Designing a minibinder against an HD domain-containing protein

This site on an HD domain-containing protein from Clostridiaceae poses a problem of mixed chemistry. Arginines and lysines lie among acidic side chains, aromatic rings and exposed loop backbone, and a binder must compensate for the water it strips from each polar group. The structures here are models, so every effect on binding is a prediction rather than a measurement.

Target sequence: MERVNYILNSPKYKAYLSQIEACEADRIYCKHDLKHFLDVARIAYIMVLEEHIQISKEVVYATAILHDIGRFKQYEDGTPHNEASYDIAKALLKEANFDEVESDKVLNAILNHRNDKQSGFDYILYKSDKISRDCYACKATLTCNWNEEKRNYNIKY

Starting binder, with 66 residues and three helices: MSFEEMKREVREELEDALRELRRSPNWDPKKERALQKFLKELDTLEDDEELDDLAFIVRRMRRAAA

Backbone model:
């Protein structure tokens, strides 16, 4: 986990997290913070292990902590957050010595994490993002517009 | 509030955001293209989570343009 911790402790990554937090200060539910990113990482890695997918723990965690890191850019100028996250992740992965094969796995999953028609690891990231939200303890349950069937009232991982 | 009622409200916010941007000293063709793209995407949007997220994005872009 050395390379993942390198990214987490970098001044750039901390600054991006702070910018998202500032932009989302009045967001009531489904915030995009480090707690969410780590929940996605843990769920995704459990799924990877259960489905016997050959992907390293560092690649899974790097993907999760980077997948929405570009959200502040979308709030600023409307750039799709998966594209902004891709650009930021590409630079940080290089700085943390992820190789080209590892980086391609991370970057492809980031670009596709909102697409339910993916398979393999890309689908696992998509699904983990969806099921990581804890709706049964959510303070905004009564005002939430999510379809009742999509809400996460039960623990799955 | 129904999904279609929310859709109408988000469309109105997008149209207001676009009018405000066009009059703003902070006008930016990238921001205008993004808002126009959101209007087109809204027509076929069927996911309530995506609609809630879009509404929040639009509100944040309006604040940044002020």
């Amino acid at each position: 986990m050395e390379r993942v911790n390198y990214i987490l402790n970098s001044p750039k990554y901390k600054a991006y997290l702070s910018q998202i937090e500032a932009c989302e200060a009045d967001r009531i539910y489904c915030k995009h913070d480090l707690k969410h990113f780590l929940d996605v990482a843990r769920i995704a890695y459990i799924m990877v292990l259960e489905e016997h997918i050959q992907i390293s723990k560092e690649v899974v965690y790097a993907t999760a902590i980077l997948h929405d890191i570009g959200r502040f850019k979308q709030y600023e100028d409307g750039t799709p957050h998966n594209e902004a996250s891709y650009d930021i992740a590409k630079a940080l992965l290089k700085e943390a010595n992820f190789d080209e094969v590892e980086s391609d796995k991370v970057l492809n999953a980031i670009l596709n994490h909102r697409n339910d028609k993916q398979s393999g690891f890309d689908y696992i990231l998509y699904k983990s993002d969806k099921i990581s939200r804890d709706c049964y303890a959510c303070k905004a349950t009564l005002t939430c517009n999510w379809n009742e069937e999509k809400r996460n009232y039960n623990i799955k991982y | 509030m129904s999904f279609e009622e929310m859709k109408r409200e988000v469309r109105e916010e997008l149209e207001d955001a676009l009018r405000e941007l066009r009059r703003s000293p902070n006008w930016d063709p990238k921001k205008e293209r993004a808002l126009q793209k959101f209007l087109k995407e809204l027509d076929t949007l069927e996911d309530d989570e995506e609609l809630d997220d879009l509404a929040f994005i639009v509100r944040r872009m309006r604040r940044a343009a002020a």

Each round mutates the running best, and its mutations carry forward only if predicted binding improves.

1. What happens when K31L in helix 2 joins D52F and R60V in helix 3? Binder K31 rests against target D77, D52 hydrogen-bonds to target N145, and R60 meets target Y75 and the C23 backbone. Predicted binding is about the same. F52 contacts target Y29 and N145, V60 keeps only Y75, and L31 grazes target E76. New packing may offset lost polar contacts.

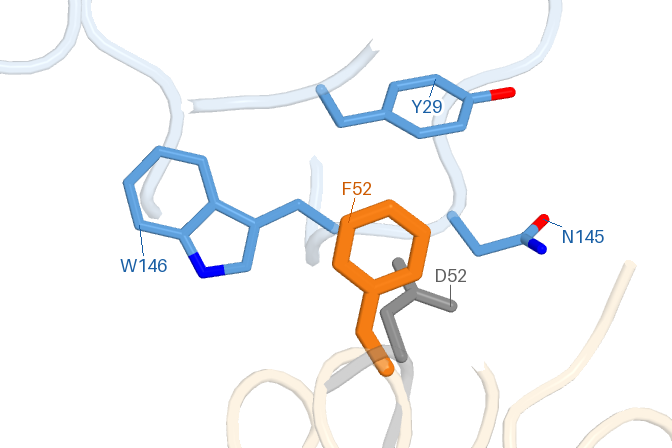
D52F near target Y29, N145 and W146, with the old side chain gray, the new one orange and target residues blue. Only one of the repeated predictions is pictured each time, with dashes for its possible hydrogen bonds; only those that persist from model to model count as bonds in the text.

2. How do K37Y and F38M in helix 2 fare? Binder K37 only brushes target P80, as F38 does target Q74 and G78. The pair leaves predicted binding essentially unchanged. Y37 settles against P80 and M38 skims G78, while gains and losses elsewhere perhaps cancel.

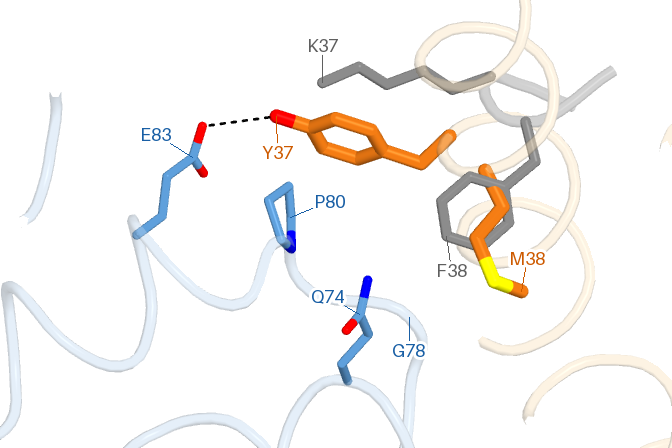
K37Y and F38M with target Q74, G78, P80 and E83.

3. What does E41Q do, at a helix 2 position that makes no lasting contact? It is predicted to improve binding and enters the running best. Q41 hydrogen-bonds to the backbone of target G78, and the binder shifts, with K37 bonding to the backbone of target D77. An amide can donate a hydrogen bond where a carboxylate cannot, which probably suits this loop.

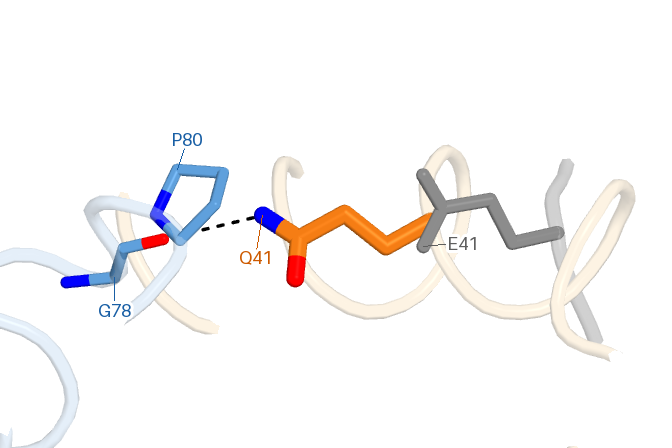
E41Q beside target G78 and P80.

4. What follows from D47N, in the loop before helix 3, plus E50S in that helix? Binder D47 hydrogen-bonds to target Y126 and pairs with K130, while E50 lies against target H81 and pairs with R114. Predicted binding is far weaker, and the binder can no longer be placed reliably. Removing acids that face basic residues is a plausible cause, though this round cannot separate the two mutations.

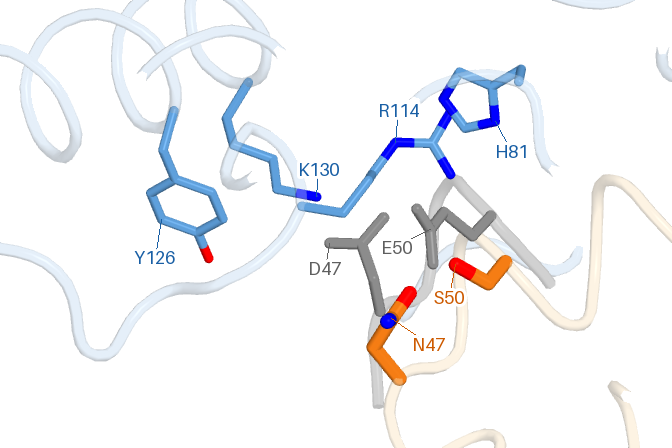
D47N and E50S with target H81, R114, Y126 and K130.

5. What about E50L alone, replacing the acid that meets target H81 and R114? This is predicted to impair binding, and no dependable arrangement of the complex emerges. Leucine offers bulk but cannot form a salt bridge, suggesting that charge matters here.

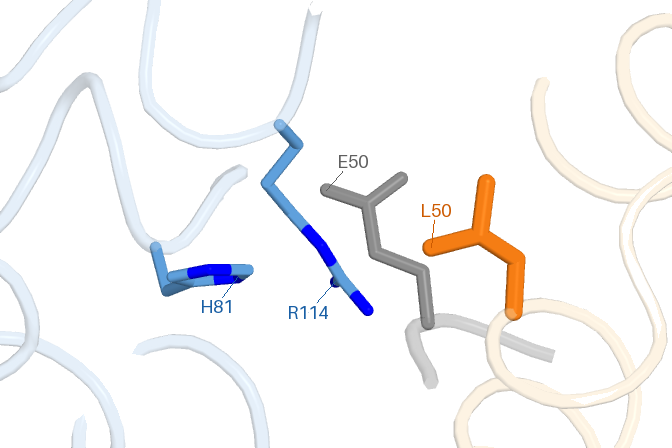
E50L beside target H81 and R114.

6. What does the charge reversal E49K do in helix 3? Binder E49 forms salt bridges with target K130 and R133, touches W146 and sits near the acidic D129. Predicted binding hardly changes. K49 contacts target C30 and W146 but approaches the positive R27. Relief from D129 and fresh packing may balance the lost bridges.

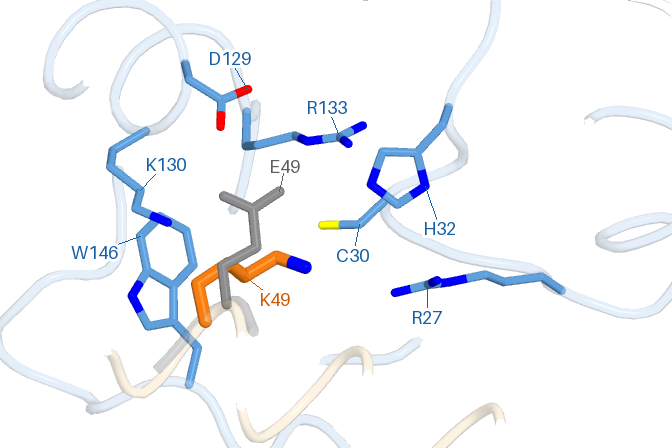
E49K among target R27, C30, D129, K130, R133 and W146.

7. How does F56M affect helix 3, where the binder's ring lies against target D26, R27 and Y75? It is predicted to destabilize the complex greatly, leaving the binder's position uncertain. A flat, rigid ring probably fits among these side chains in a way that flexible methionine cannot.

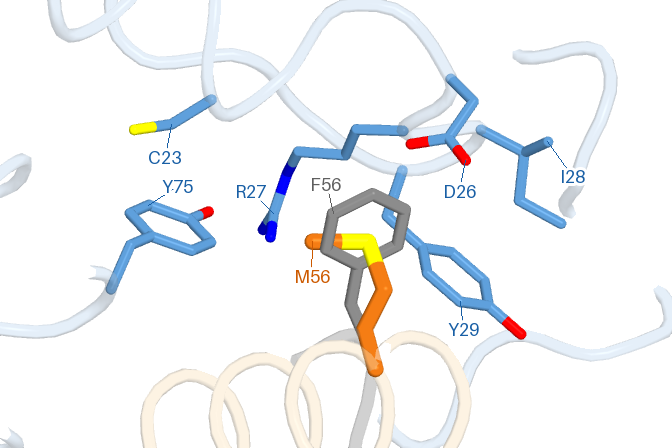
F56M among target D26, R27, Y29 and Y75.

8. What comes of combining F38M, Q41E and the loop mutation E46K? Binder F38 now rests on target Q74 and G78, Q41 bonds to the G78 backbone, and E46 pairs with target K117. Predicted binding is weaker. E41 disengages, M38 loosens, K46 merely brushes target K150, and the binder shifts. Undoing round 3 probably contributes, but the effects cannot be separated.

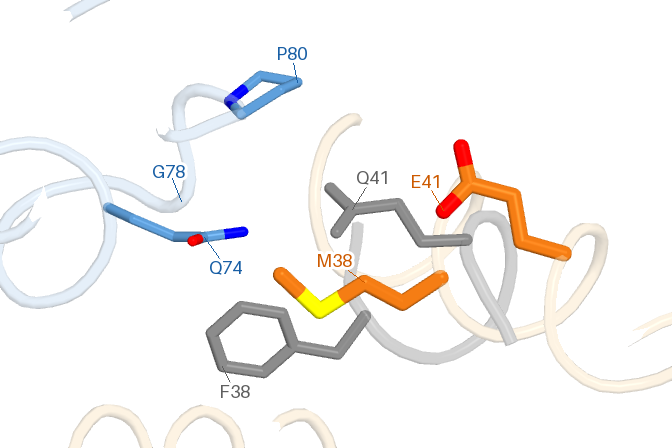
F38M and Q41E with target Q74, G78 and P80.

9. How does helix 2 respond to K37R, F38L and D43E? Binder K37 bonds to the target D77 backbone, F38 meets target Q74 and G78, and D43 has no regular partner. The trio is predicted to stabilize the complex and carries forward. R37 keeps the backbone bond and adds a salt bridge to D77, L38 preserves the packing, E43 stays free, and Q41 gains a hydrogen bond to target Q74. The added polar contacts may explain the shared gain.

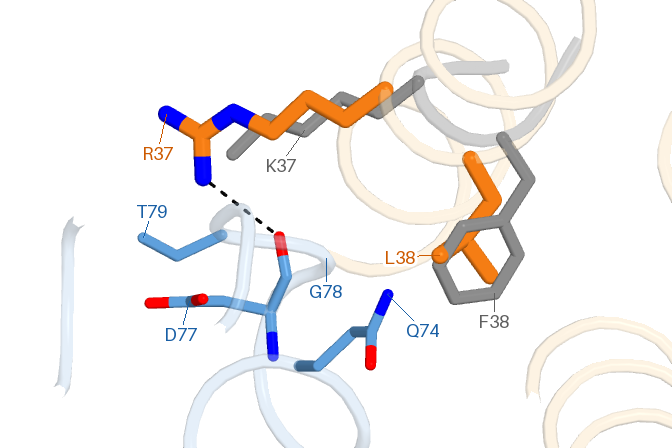
K37R and F38L with target Q74, D77, G78 and T79.

10. What of M61Y in helix 3, where methionine only skims target Y75? Predicted binding is stronger, and the running best takes on Y61. It hydrogen-bonds to the backbone of target Y75 and E76, probably because the ring holds a hydroxyl within reach of groups that methionine cannot satisfy.

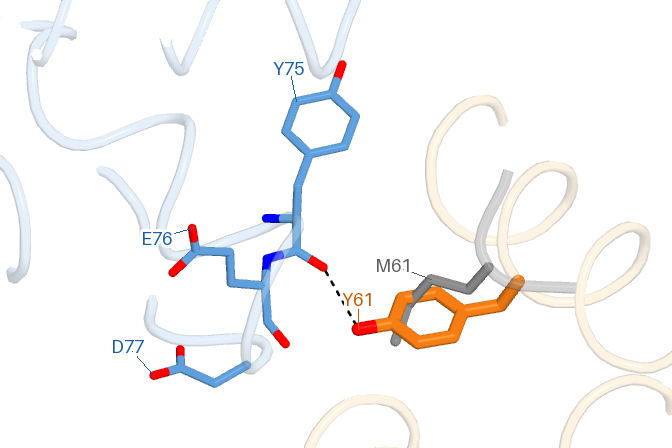
M61Y beside target Y75, E76 and D77.

11. Do K7R and E20V make a difference in helix 1, where neither old residue consistently touches the target? Together they are predicted to improve binding, and both are kept. Neither new residue engages the target, although binder E46 gains a hydrogen bond to target N115 and D47 settles against target Y126. Any effect seems indirect, and the contacts do not explain it.

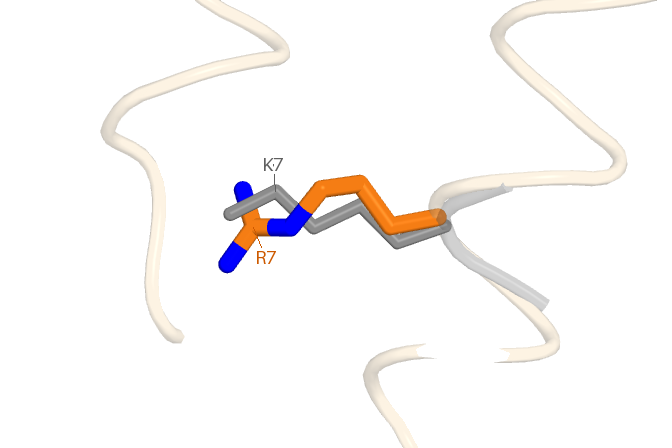
K7R, with no target residue close enough to draw.

12. What happens with R37G, given that the arginine bonds to target D77 and lies over G78? The mutation is predicted to destabilize the complex. Glycine retains only a glancing contact with G78. Losing the D77 interactions with nothing in exchange is a likely cause, and glycine may also loosen the helix.

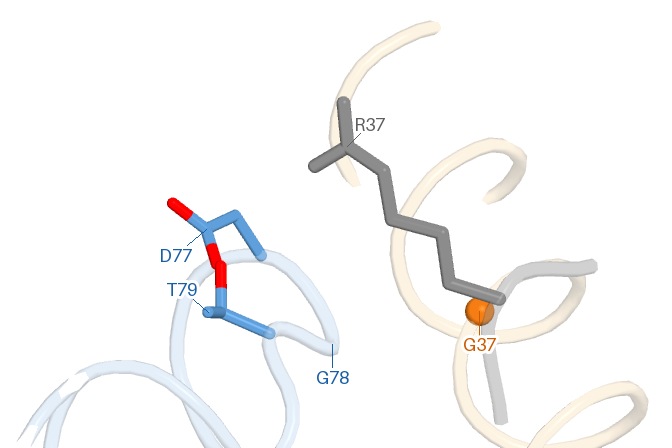
R37G beside target D77, G78 and T79.

13. How does D48E fare early in helix 3? Binder D48 touches target W146, bonds to the N147 backbone and pairs with K150. Predicted binding holds level, so D48 stays. E48 loses the backbone bond but keeps the packing and salt bridge, which may be enough.

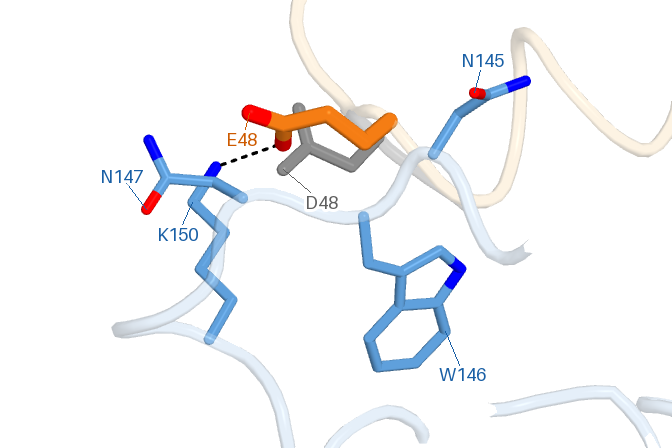
D48E with target N145, W146, N147 and K150.

14. What does L38V do where leucine rests against target Q74 and G78? It is predicted to impair binding. Valine scarcely reaches G78, and several distant contacts fade. Methionine, paired with K37Y in round 2, also made little contact without a predicted penalty, so valine's poorer fit to helices may matter alongside its shorter reach.

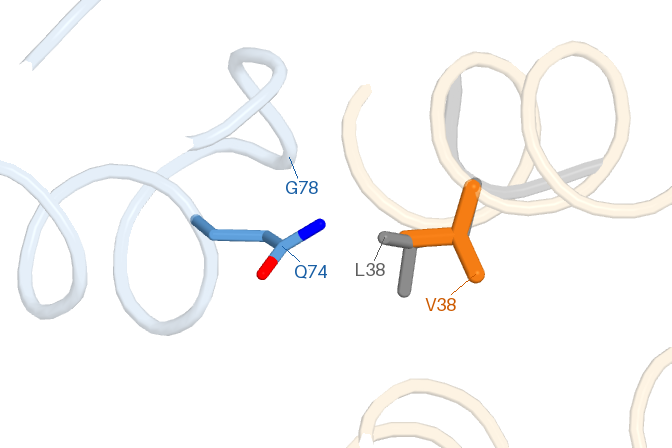
L38V beside target Q74 and G78.

15. How about E49D, at the acid that bridges target K130 and R133? Predicted binding weakens. D49 keeps K130 and W146 but loses R133, and binder D47 loses target Y126. Since E49K was tolerated, the missing bridge alone is an incomplete explanation. Aspartate may suffer because it gives up that bridge while still facing the negative target D129.

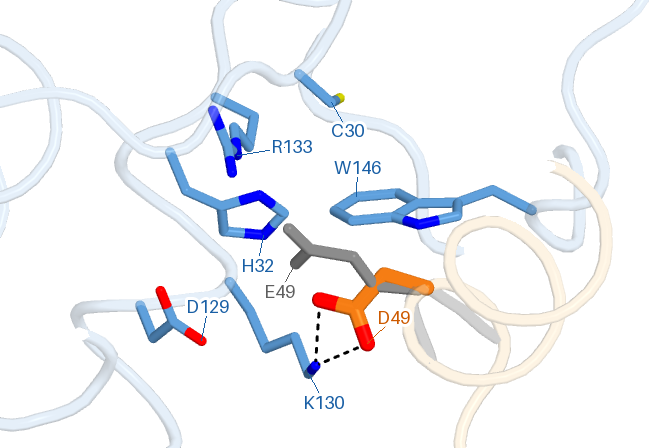
E49D among target D129, K130, R133 and W146.

16. Does D16E register, at a helix 1 position without a stable target partner? It is predicted to impair binding. E16 also stays out of contact, while binder E46, D47 and D52 each lose some contact with the target. Why this happens is unclear.

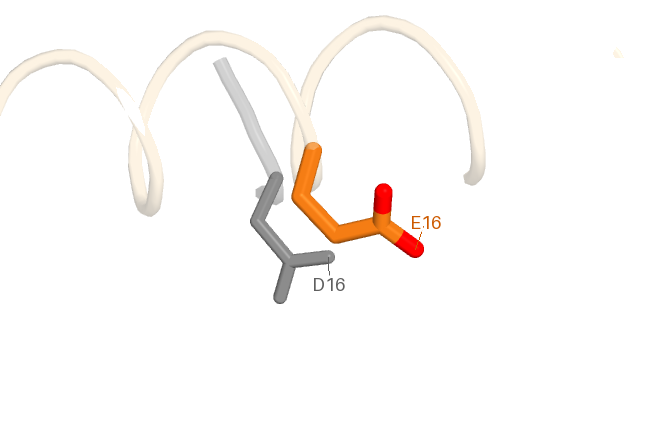
D16E, with no target residue close enough to draw.

17. What if R23A in helix 1 accompanies E49D? Binder R23 has no lasting contact, while E49 pairs with target K130 and R133. The combination is predicted to destabilize the complex. A23 remains unengaged, and the links to target R133 and Y126 vanish again, suggesting the same problem as in round 15.

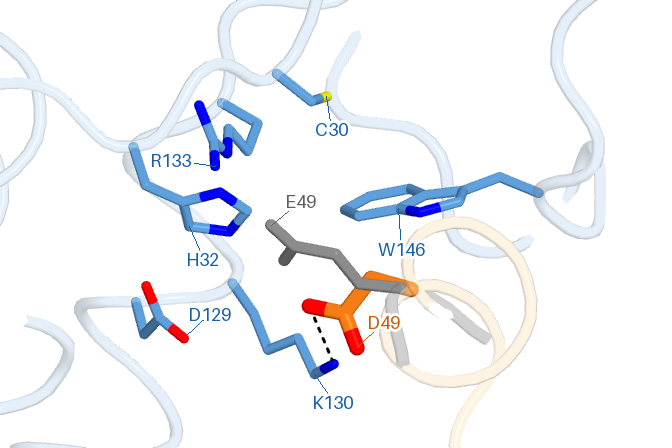
E49D with target C30, H32, D129, K130, R133 and W146.

18. How do E32D in helix 2, D48E and E49D act together? Binder E32 has no regular partner, D48 meets target W146, N147 and K150, and E49 bridges target K130 and R133. Predicted binding is weaker. D32 stays free, E48 keeps only W146, and D49 loses R133. E49D probably contributes, given its effect alone.

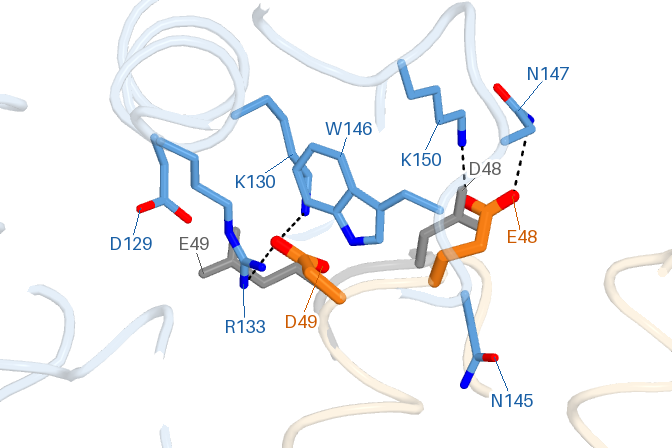
D48E and E49D with target K130, R133, W146, N147 and K150.

The overall best comes from round 11 and carries K7R, E20V, K37R, F38L, E41Q, D43E and M61Y. Its predicted binding is far stronger than the starting binder's, and its interface is modeled with confidence.

Final sequence: MSFEEMRREVREELEDALRVLRRSPNWDPKKERALQRLLKQLETLEDDEELDDLAFIVRRYRRAAA

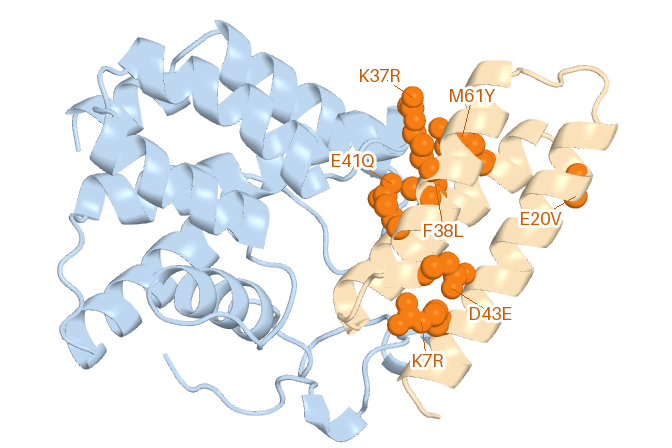
The final complex, with the target pale blue, the binder pale orange and side chains that differ from the start as orange spheres.

The predictions favor an acidic stretch from binder position 46 to 53, facing target K117, K130, K150, R133, R27 and R71. Within it, they favor keeping D47 and E50, and glutamate over aspartate at 49, while position 48 accepts either acid on its own. Further along helix 3, they favor phenylalanine at 56 against target R27 and Y75, and tyrosine at 61 to reach the target backbone.

Along target residues 74 to 80, the favored helix 2 offers arginine at 37, leucine at 38 and a hydrogen-bond donor such as glutamine at 41. The models argue against glycine at 37, valine at 38, methionine at 56, leucine at 50, and neutralizing 47 and 50 together.